Nanobody variants against ribosomal protein bS6

The starting design is a 124-residue nanobody that lies across the strands and adjoining loops of small ribosomal subunit protein bS6 from Spirochaetia.

Starting design: QVQLVESGGGLVQAGGSLRLSCAASGFTFSDYHMAWFRRAPGKEREFVAAIIRRRGTTFYTDSVKGRFTISRDHAKNTVSLQMNSLRPEDTAVYYCAALEPRELDSSKEPLIYWGQGTRVTVSA

Target: MKNYELITILKESESVEETVNTVQEIIKRYNGQVSNQETWGRKNLNYARQDINTGSFHLFQCKMPAESVKEVARELKIQGGLLQFMIKAVA

Computed backbone of the complex, before any changes:
């Protein structure tokens, strides 16, 4: 089991919560565990009101076998709710 | 009050380099993720690079991987974006952002603090 950080950028849609749940299920399917989740980048406070579309950003801090990373990435690549994802091993 | 001030933008020929800097104040720098976004003419603001609070894991959008490097200096409360091998497609206003982490089920909405932006123009 190694530690990973996964950032997902989700499409703005009515299924954002379903997409987050699907990401967690994919990680669990390949023997991973999500230890923490964060959301960021939704509201703008100080310079722009309407011209910023950052998507829905979610950080997943998780543990999984290193051999699972390719399978998780493969399944994430086909998720219709994701614009982009990025995964890295961390200490 | 949170302030983010970008600098280092300018005009550069394709293949050249620029280093953007962002001075941060008004918050505990180590408690926020720091990121760079950019907006090209006629387009929405898009993600470029991020550095995760504390651990410092870095992430990049695919179009800049291997060319751009995000870094931060906790002593100076600055985040930097070293941009190498610049292309005309990198022409944009670049924005520094401080991203407040929130748990998914928090009652508070996650907040982004933005800088004013710095203009980067890459000529052919």
């Amino acid at each position: 089991m190694k530690n990973y950080e996964l950032i997902t950028i989700l499409k703005e849609s009515e299924s954002v919560e379903e997409t987050v749940n699907t990401v967690q299920e994919i990680i669990k399917r390949y023997n991973g565990q999500v230890s923490n989740q964060e959301t960021w980048g939704r509201k703008n406070l100080n310079y722009a009101r309407q011209d910023i579309n950052t998507g829905s950003f979610h950080l997943f801090q998780c543990k999984m076998p290193a051999e699972s990373v390719k399978e998780v990435a493969r399944e994430l690549k086909i998720q219709g709710g994701l614009l982009q994802f990025m995964i890295k091993a961390v200490a | 009050q949170v302030q983010l001030v970008e600098s280092g933008g300018g005009l550069v020929q394709a293949g050249g380099s620029l280093r953007l800097s962002c001075a941060a104040s008004g918050f505990t720098f180590s408690d926020y993720h720091m990121a760079w976004f950019r907006r090209a003419p006629g387009k929405e603001r898009e993600f470029v690079a991020a550095i995760i609070r504390r651990r410092g894991t870095t992430f990049y959008t695919d179009s800049v991987k291997g060319r751009f490097t995000i870094s931060r200096d906790h002593a100076k409360n600055t985040v930097s974006l070293q941009m190498n091998s610049l292309r005309p497609e990198d022409t944009a206003v670049y924005y520094c952002a401080a991203l407040e982490p929130r748990e998914l089920d928090s009652s508070k909405e996650p907040l982004i603090y933005w800088g004013q932006g710095t203009r980067v123009t890459v000529s052919a």

Residues are numbered sequentially along each chain, without an antibody scheme. The binder's CDR2 loop covers target Glu5, Ile7 and Met86, its CDR3 runs alongside target Thr39 to Leu45, and all three CDRs meet target Trp40. All structures and outcomes here are computed predictions, and real binding may differ. Each round mutates the baseline, meaning the best design so far, and mutations carry forward only where stated.

1. Is Phe59Trp predicted to bring stronger binding than the starting baseline? No, predicted binding weakens. Binder Phe59, in CDR2, rests against target Glu5, Ile7, Met86, Ile87 and Lys88. The variant cannot be placed reliably, which suggests that the larger ring fits this mostly nonpolar patch poorly.

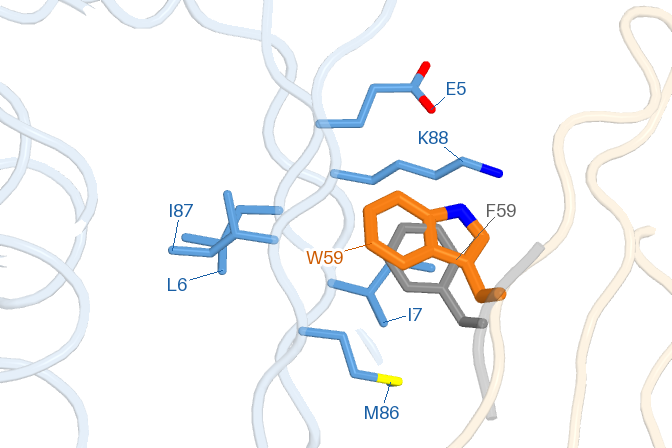
Phe59Trp beside target Glu5, Ile7, Met86 and Lys88, with the old side chain gray, the new one orange and target residues blue. Only one of the repeated predictions is pictured each time, with dashes for its possible hydrogen bonds; the discussion ignores those that don't recur across predictions.

2. Does His33Ala + Ile52Thr improve the modelled fit? Yes, predicted binding improves, and both mutations enter the baseline. Binder position 33, in CDR1, gives up a hydrogen bond to target Glu38 but still touches Trp40. Binder Thr52, in CDR2, keeps target Trp40 and adds Leu59, while binder Glu100 gains a backbone hydrogen bond with target Gly41. Smaller side chains may let the binder settle around the tryptophan, though neither mutation can be credited alone.

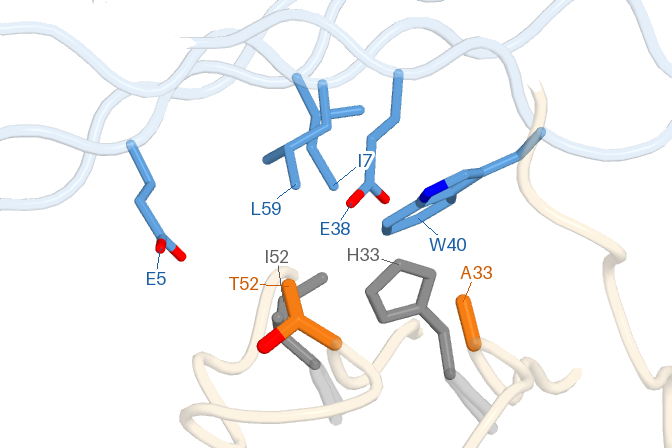
His33Ala + Ile52Thr with target Glu38, Trp40 and Leu59.

3. Is the Leu99His + Tyr113Ser version a better binder than the baseline? No, it is predicted to be far poorer. In CDR3, His99 still meets target Trp40, but is more polar than leucine. Binder Tyr113 lies against target Leu45 and Asn46, whereas serine only grazes Leu45. Lost nonpolar packing at either site could be responsible.

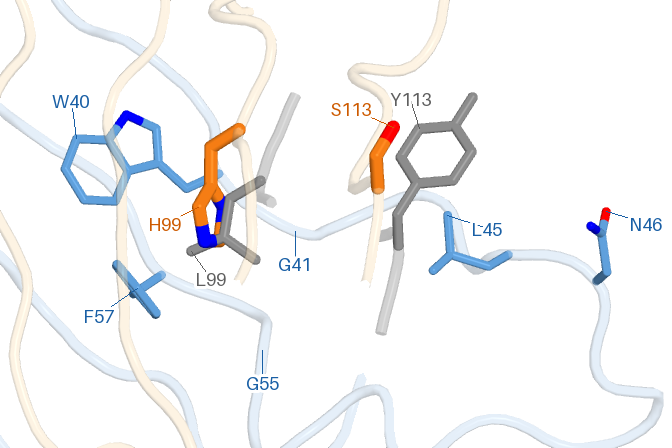
Leu99His + Tyr113Ser with target Trp40, Leu45 and Asn46.

4. Might Arg53Trp + Leu111Asp be expected to bind more poorly? Yes, much poorer binding is expected, and no dependable complex emerges. Binder Arg53 forms a salt bridge with target Glu38, which tryptophan cannot do. Binder Leu111 touches target Leu45, an unsuitable partner for a charged aspartate.

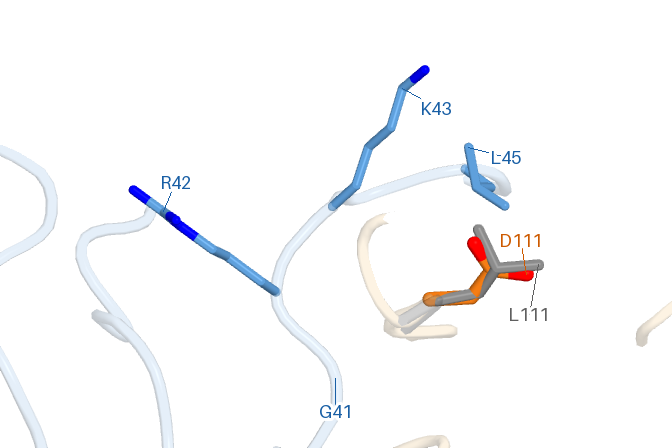
Leu111Asp with target Arg42, Lys43 and Leu45.

5. Does Ala33Phe + Phe59Asp strengthen binding? No, predicted binding weakens sharply, and the binder's placement is uncertain. Phenylalanine may crowd target Trp40 where alanine fits, while aspartate replaces the ring covering target Ile7 and Met86 with a charge.

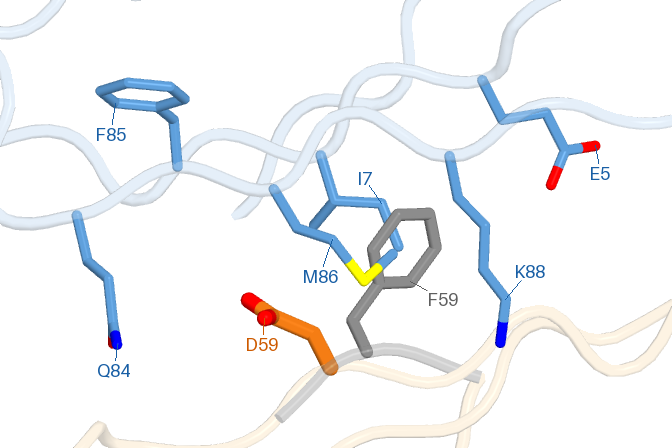
Phe59Asp with target Glu5, Ile7 and Met86.

6. Does Pro101Tyr make the interface more complementary? No, computed binding worsens. This CDR3 position keeps its contact with target Glu38 and adds Trp40, but among other shifts, binder Trp114 leaves target Thr54. Proline's restraint on the loop may be worth more than the added contact.

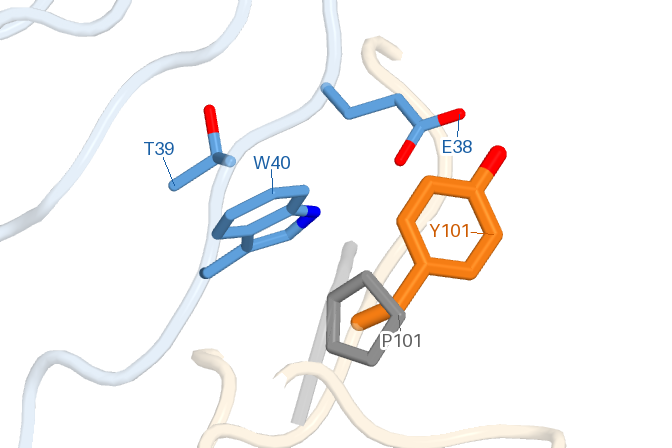
Pro101Tyr with target Glu38, Thr39 and Trp40.

7. Would Pro110Ile + Tyr113Asn make a better binder? No, it is predicted to be much poorer, with no trustworthy bound arrangement. Binder Pro110 lies along target Thr39 to Gly41 and pairs its backbone with target Arg42 and Lys43. Isoleucine may disturb that geometry, and asparagine offers target Leu45 less surface than tyrosine does.

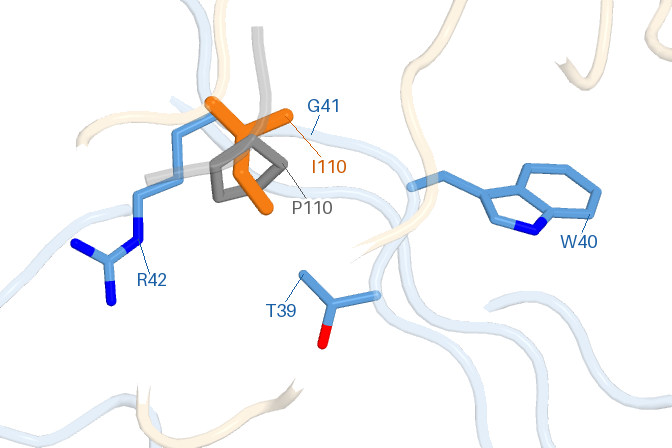
Pro110Ile with target Thr39, Trp40, Gly41 and Arg42.

8. Might Glu100Asp + Ile112Leu weaken binding? Yes, far weaker binding is expected. In the baseline, binder Glu100 makes a backbone hydrogen bond with target Gly41, and binder Ile112 does so with target Lys43 and Leu45. The variant has no reliable placement, so contacts cannot explain why such conservative mutations cost so much.

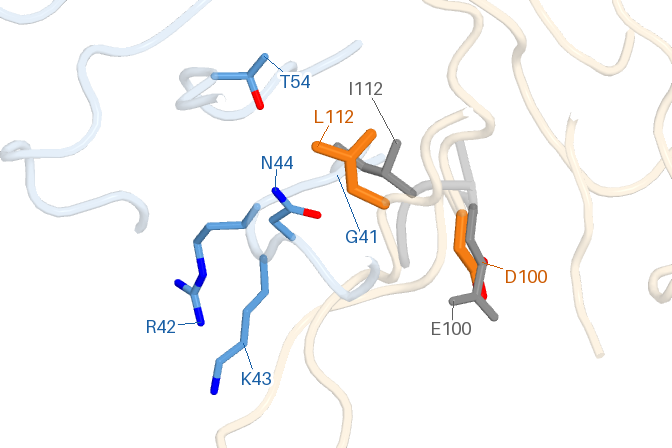
Glu100Asp + Ile112Leu with target Gly41, Arg42 and Lys43.

9. Does Thr57Arg + Leu111Arg bring about stronger binding? No, modelled binding drops steeply. Binder position 57 trades a hydrogen bond to target Glu5 for a salt bridge and leaves Lys88 and Val90, while binder Arg55 loses its own bridge to that glutamate. The two arginines may compete. Binder Arg111 still touches target Leu45, but brings charge to a nonpolar contact.

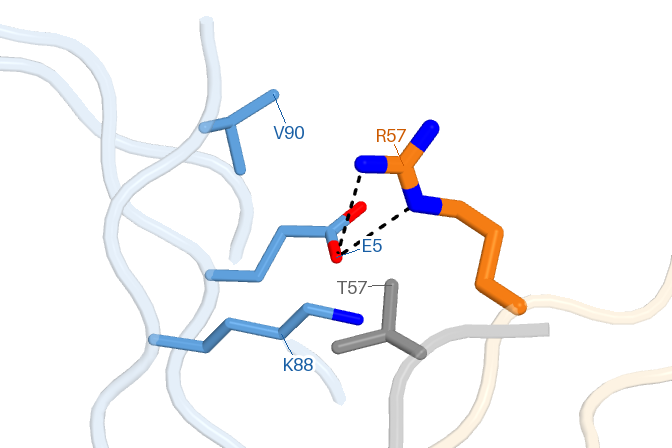
Thr57Arg with target Glu5, Lys88 and Val90.

10. Does Phe59Ile + Pro101Leu improve the fit to the target? No, predicted binding is much worse, and the complex is poorly defined. Isoleucine lacks the flat ring that covers target Ile7 and Met86, and leucine lacks proline's rigidity beside target Glu38. Staying hydrophobic is apparently not enough.

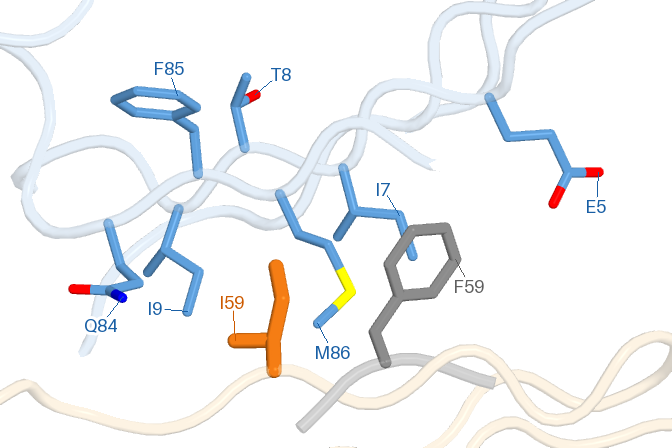
Phe59Ile with target Glu5, Ile7, Ile9 and Met86.

11. Is the Arg55Met + Leu104Tyr version the better binder? No, it is predicted to be poorer. Binder Met55 still touches target Val90 but loses the salt bridge to Glu5. In CDR3, Tyr104 keeps target Val20 and exchanges Glu17 for His58. The missing charge pair is a plausible cause, though the tyrosine may contribute.

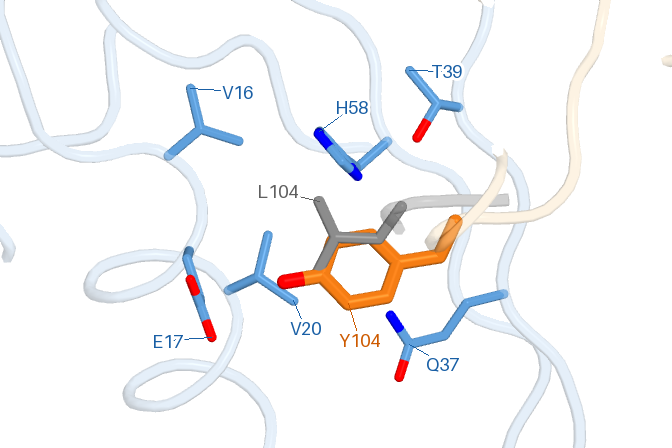
Leu104Tyr with target Glu17, Val20 and His58.

12. Might Arg102Leu + Leu104Arg bind less well? Yes, poorer binding is expected. Binder Leu102 preserves the backbone hydrogen bond with target Thr39 and also packs against it. Binder Arg104, however, finds no lasting partner, whereas leucine rests on Glu17 and Val20 of the target helix. Losing that contact may explain part of the decline.

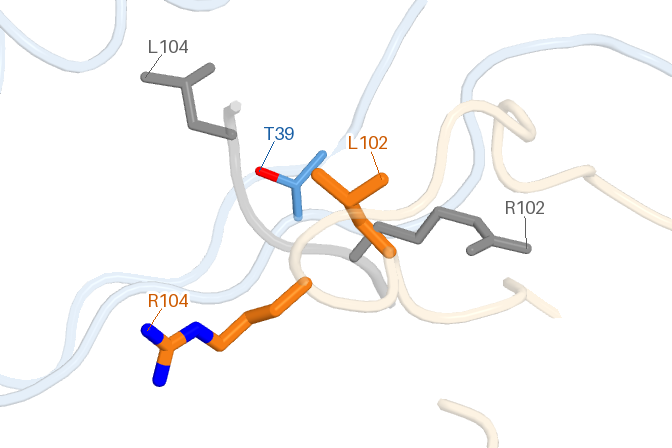
Arg102Leu + Leu104Arg with target Thr39, the old binder overlaid on the new pose.

13. Does Ile112Ala bring stronger binding than the baseline? Yes, stronger binding is predicted, and the mutation is kept. Alanine retains the contact with target Arg42 and the backbone bond to Lys43, while giving up Gly41 and the bond to Leu45. Elsewhere, binder Ala50 reaches target Trp40 and binder Phe59 reaches target Leu59. Less bulk in CDR3 may let the binder seat better.

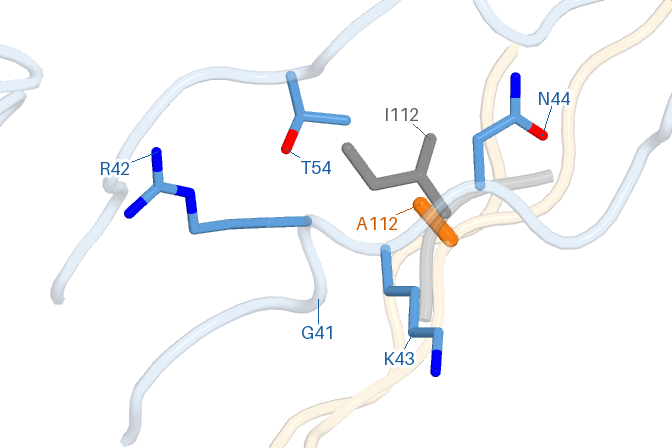
Ile112Ala with target Gly41, Arg42 and Lys43.

14. Does Arg102Met improve complementarity? No, computed binding worsens. The backbone bond with target Thr39 survives, and CDR3 gains contacts with target Arg42 and Lys43, while binder Phe59 leaves target Leu59. These mixed changes do not clearly explain the preference for arginine.

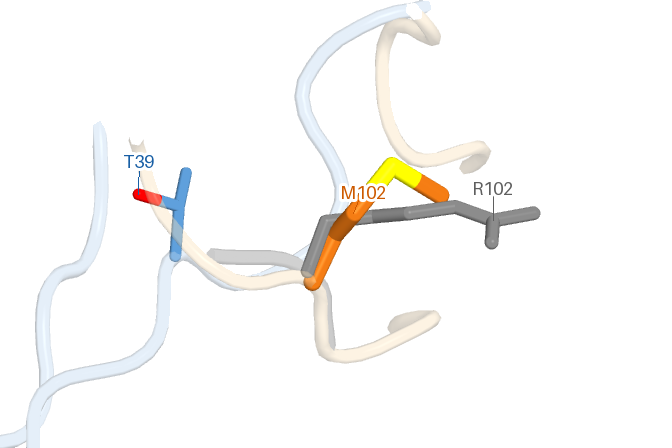
Arg102Met with target Thr39.

15. Would Ala50Arg give a better binder than the baseline? No, it is predicted to be far poorer and cannot be positioned with confidence. Binder Ala50, in CDR2, sits against target Trp40, where there is probably no room for a long, charged side chain.

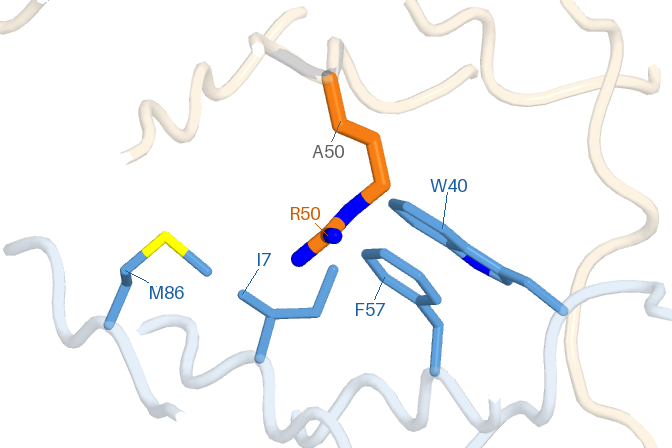
Ala50Arg, overlaid on the earlier design's pose, with target Ile7, Trp40, Phe57 and Met86.

16. Might Thr52Arg be expected to bind more poorly? Yes, much poorer binding is expected. Arginine keeps threonine's contacts with target Trp40 and Leu59 and adds salt bridges to Glu5 and Glu38. Yet binder Arg55 loses target Glu5 and Val90, and binder Ala50 loses target Trp40. The new bridges seem to displace more useful interactions.

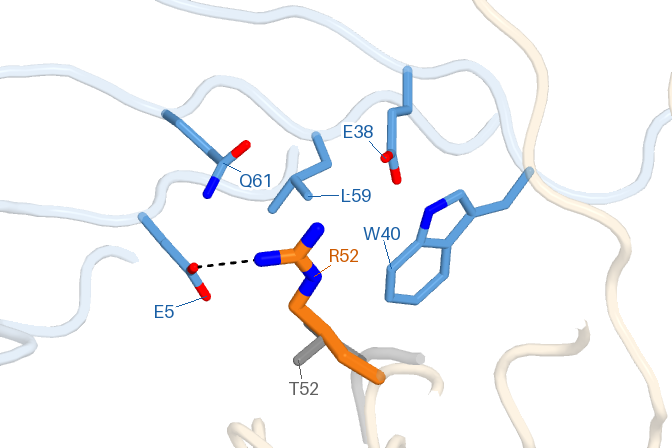
Thr52Arg with target Glu5, Glu38, Trp40 and Leu59.

17. Does Leu104Tyr + Ala112Ile strengthen binding? No, predicted binding weakens. Binder Tyr104 keeps target Glu17 and Val20 and adds Gln37, and binder Ile112 regains target Gly41 and Leu45. However, binder Ala50 parts from target Trp40, and binder Thr52 and Phe59 from target Leu59. This fits the preference for alanine in round 13 and leaves the tyrosine's effect unresolved.

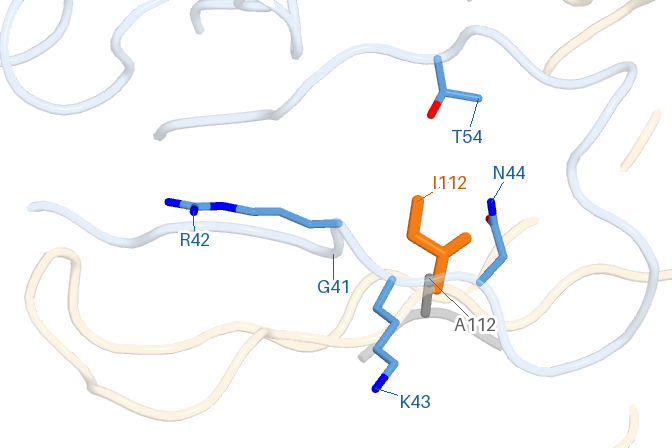
Ala112Ile with target Gly41, Arg42 and Lys43.

18. Does Thr58Pro + Glu103His improve the fit at the interface? Yes, predicted binding improves, and both mutations are kept. In CDR2, Pro58 loses threonine's hydrogen bonds to target Lys88 and only brushes it. In CDR3, His103 hardly meets target Gln37, just like the glutamate, although binder Leu104 gains a backbone hydrogen bond to that residue. Proline may stiffen its loop, but the contacts leave the gain largely unexplained.

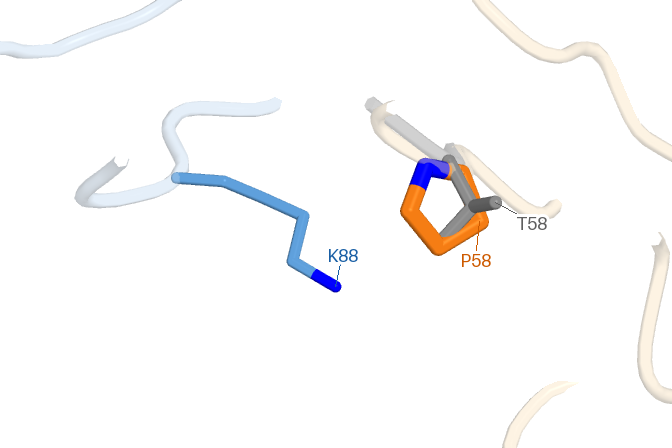
Thr58Pro with target Lys88.

The best design overall comes from round 18 and carries His33Ala + Ile52Thr + Thr58Pro + Glu103His + Ile112Ala. It is predicted to bind far better than the start, with moderate confidence in the modelled interface.

Final design: QVQLVESGGGLVQAGGSLRLSCAASGFTFSDYAMAWFRRAPGKEREFVAAITRRRGTPFYTDSVKGRFTISRDHAKNTVSLQMNSLRPEDTAVYYCAALEPRHLDSSKEPLAYWGQGTRVTVSA

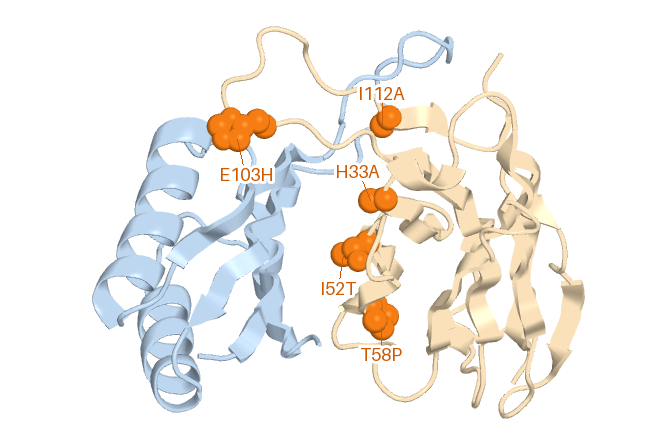
The whole final complex, with the target pale blue, the binder pale orange and side chains that differ from the start as orange spheres.

The predictions favor a binder that surrounds target Trp40 with small side chains, namely Ala33, Ala50 and Thr52, alongside nonpolar Leu99. They favor phenylalanine at binder position 59, over target Ile7 and Met86. The best designs also keep binder Arg53 paired with target Glu38, binder Arg55 and Thr57 with target Glu5, and framework Phe37 and Phe47 against target Phe57.

In CDR3, the predictions favor backbone pairing along target Thr39 to Lys43, with proline at binder position 101, arginine at 102 and a small alanine at 112. Binder Glu100, Pro110 and the packing residues Leu104, Leu111 and Tyr113 also appear worth keeping, though that evidence comes only from paired mutations. What the predictions disfavor is extra bulk around target Trp40, charge on nonpolar contacts, and added arginines that compete for target Glu5.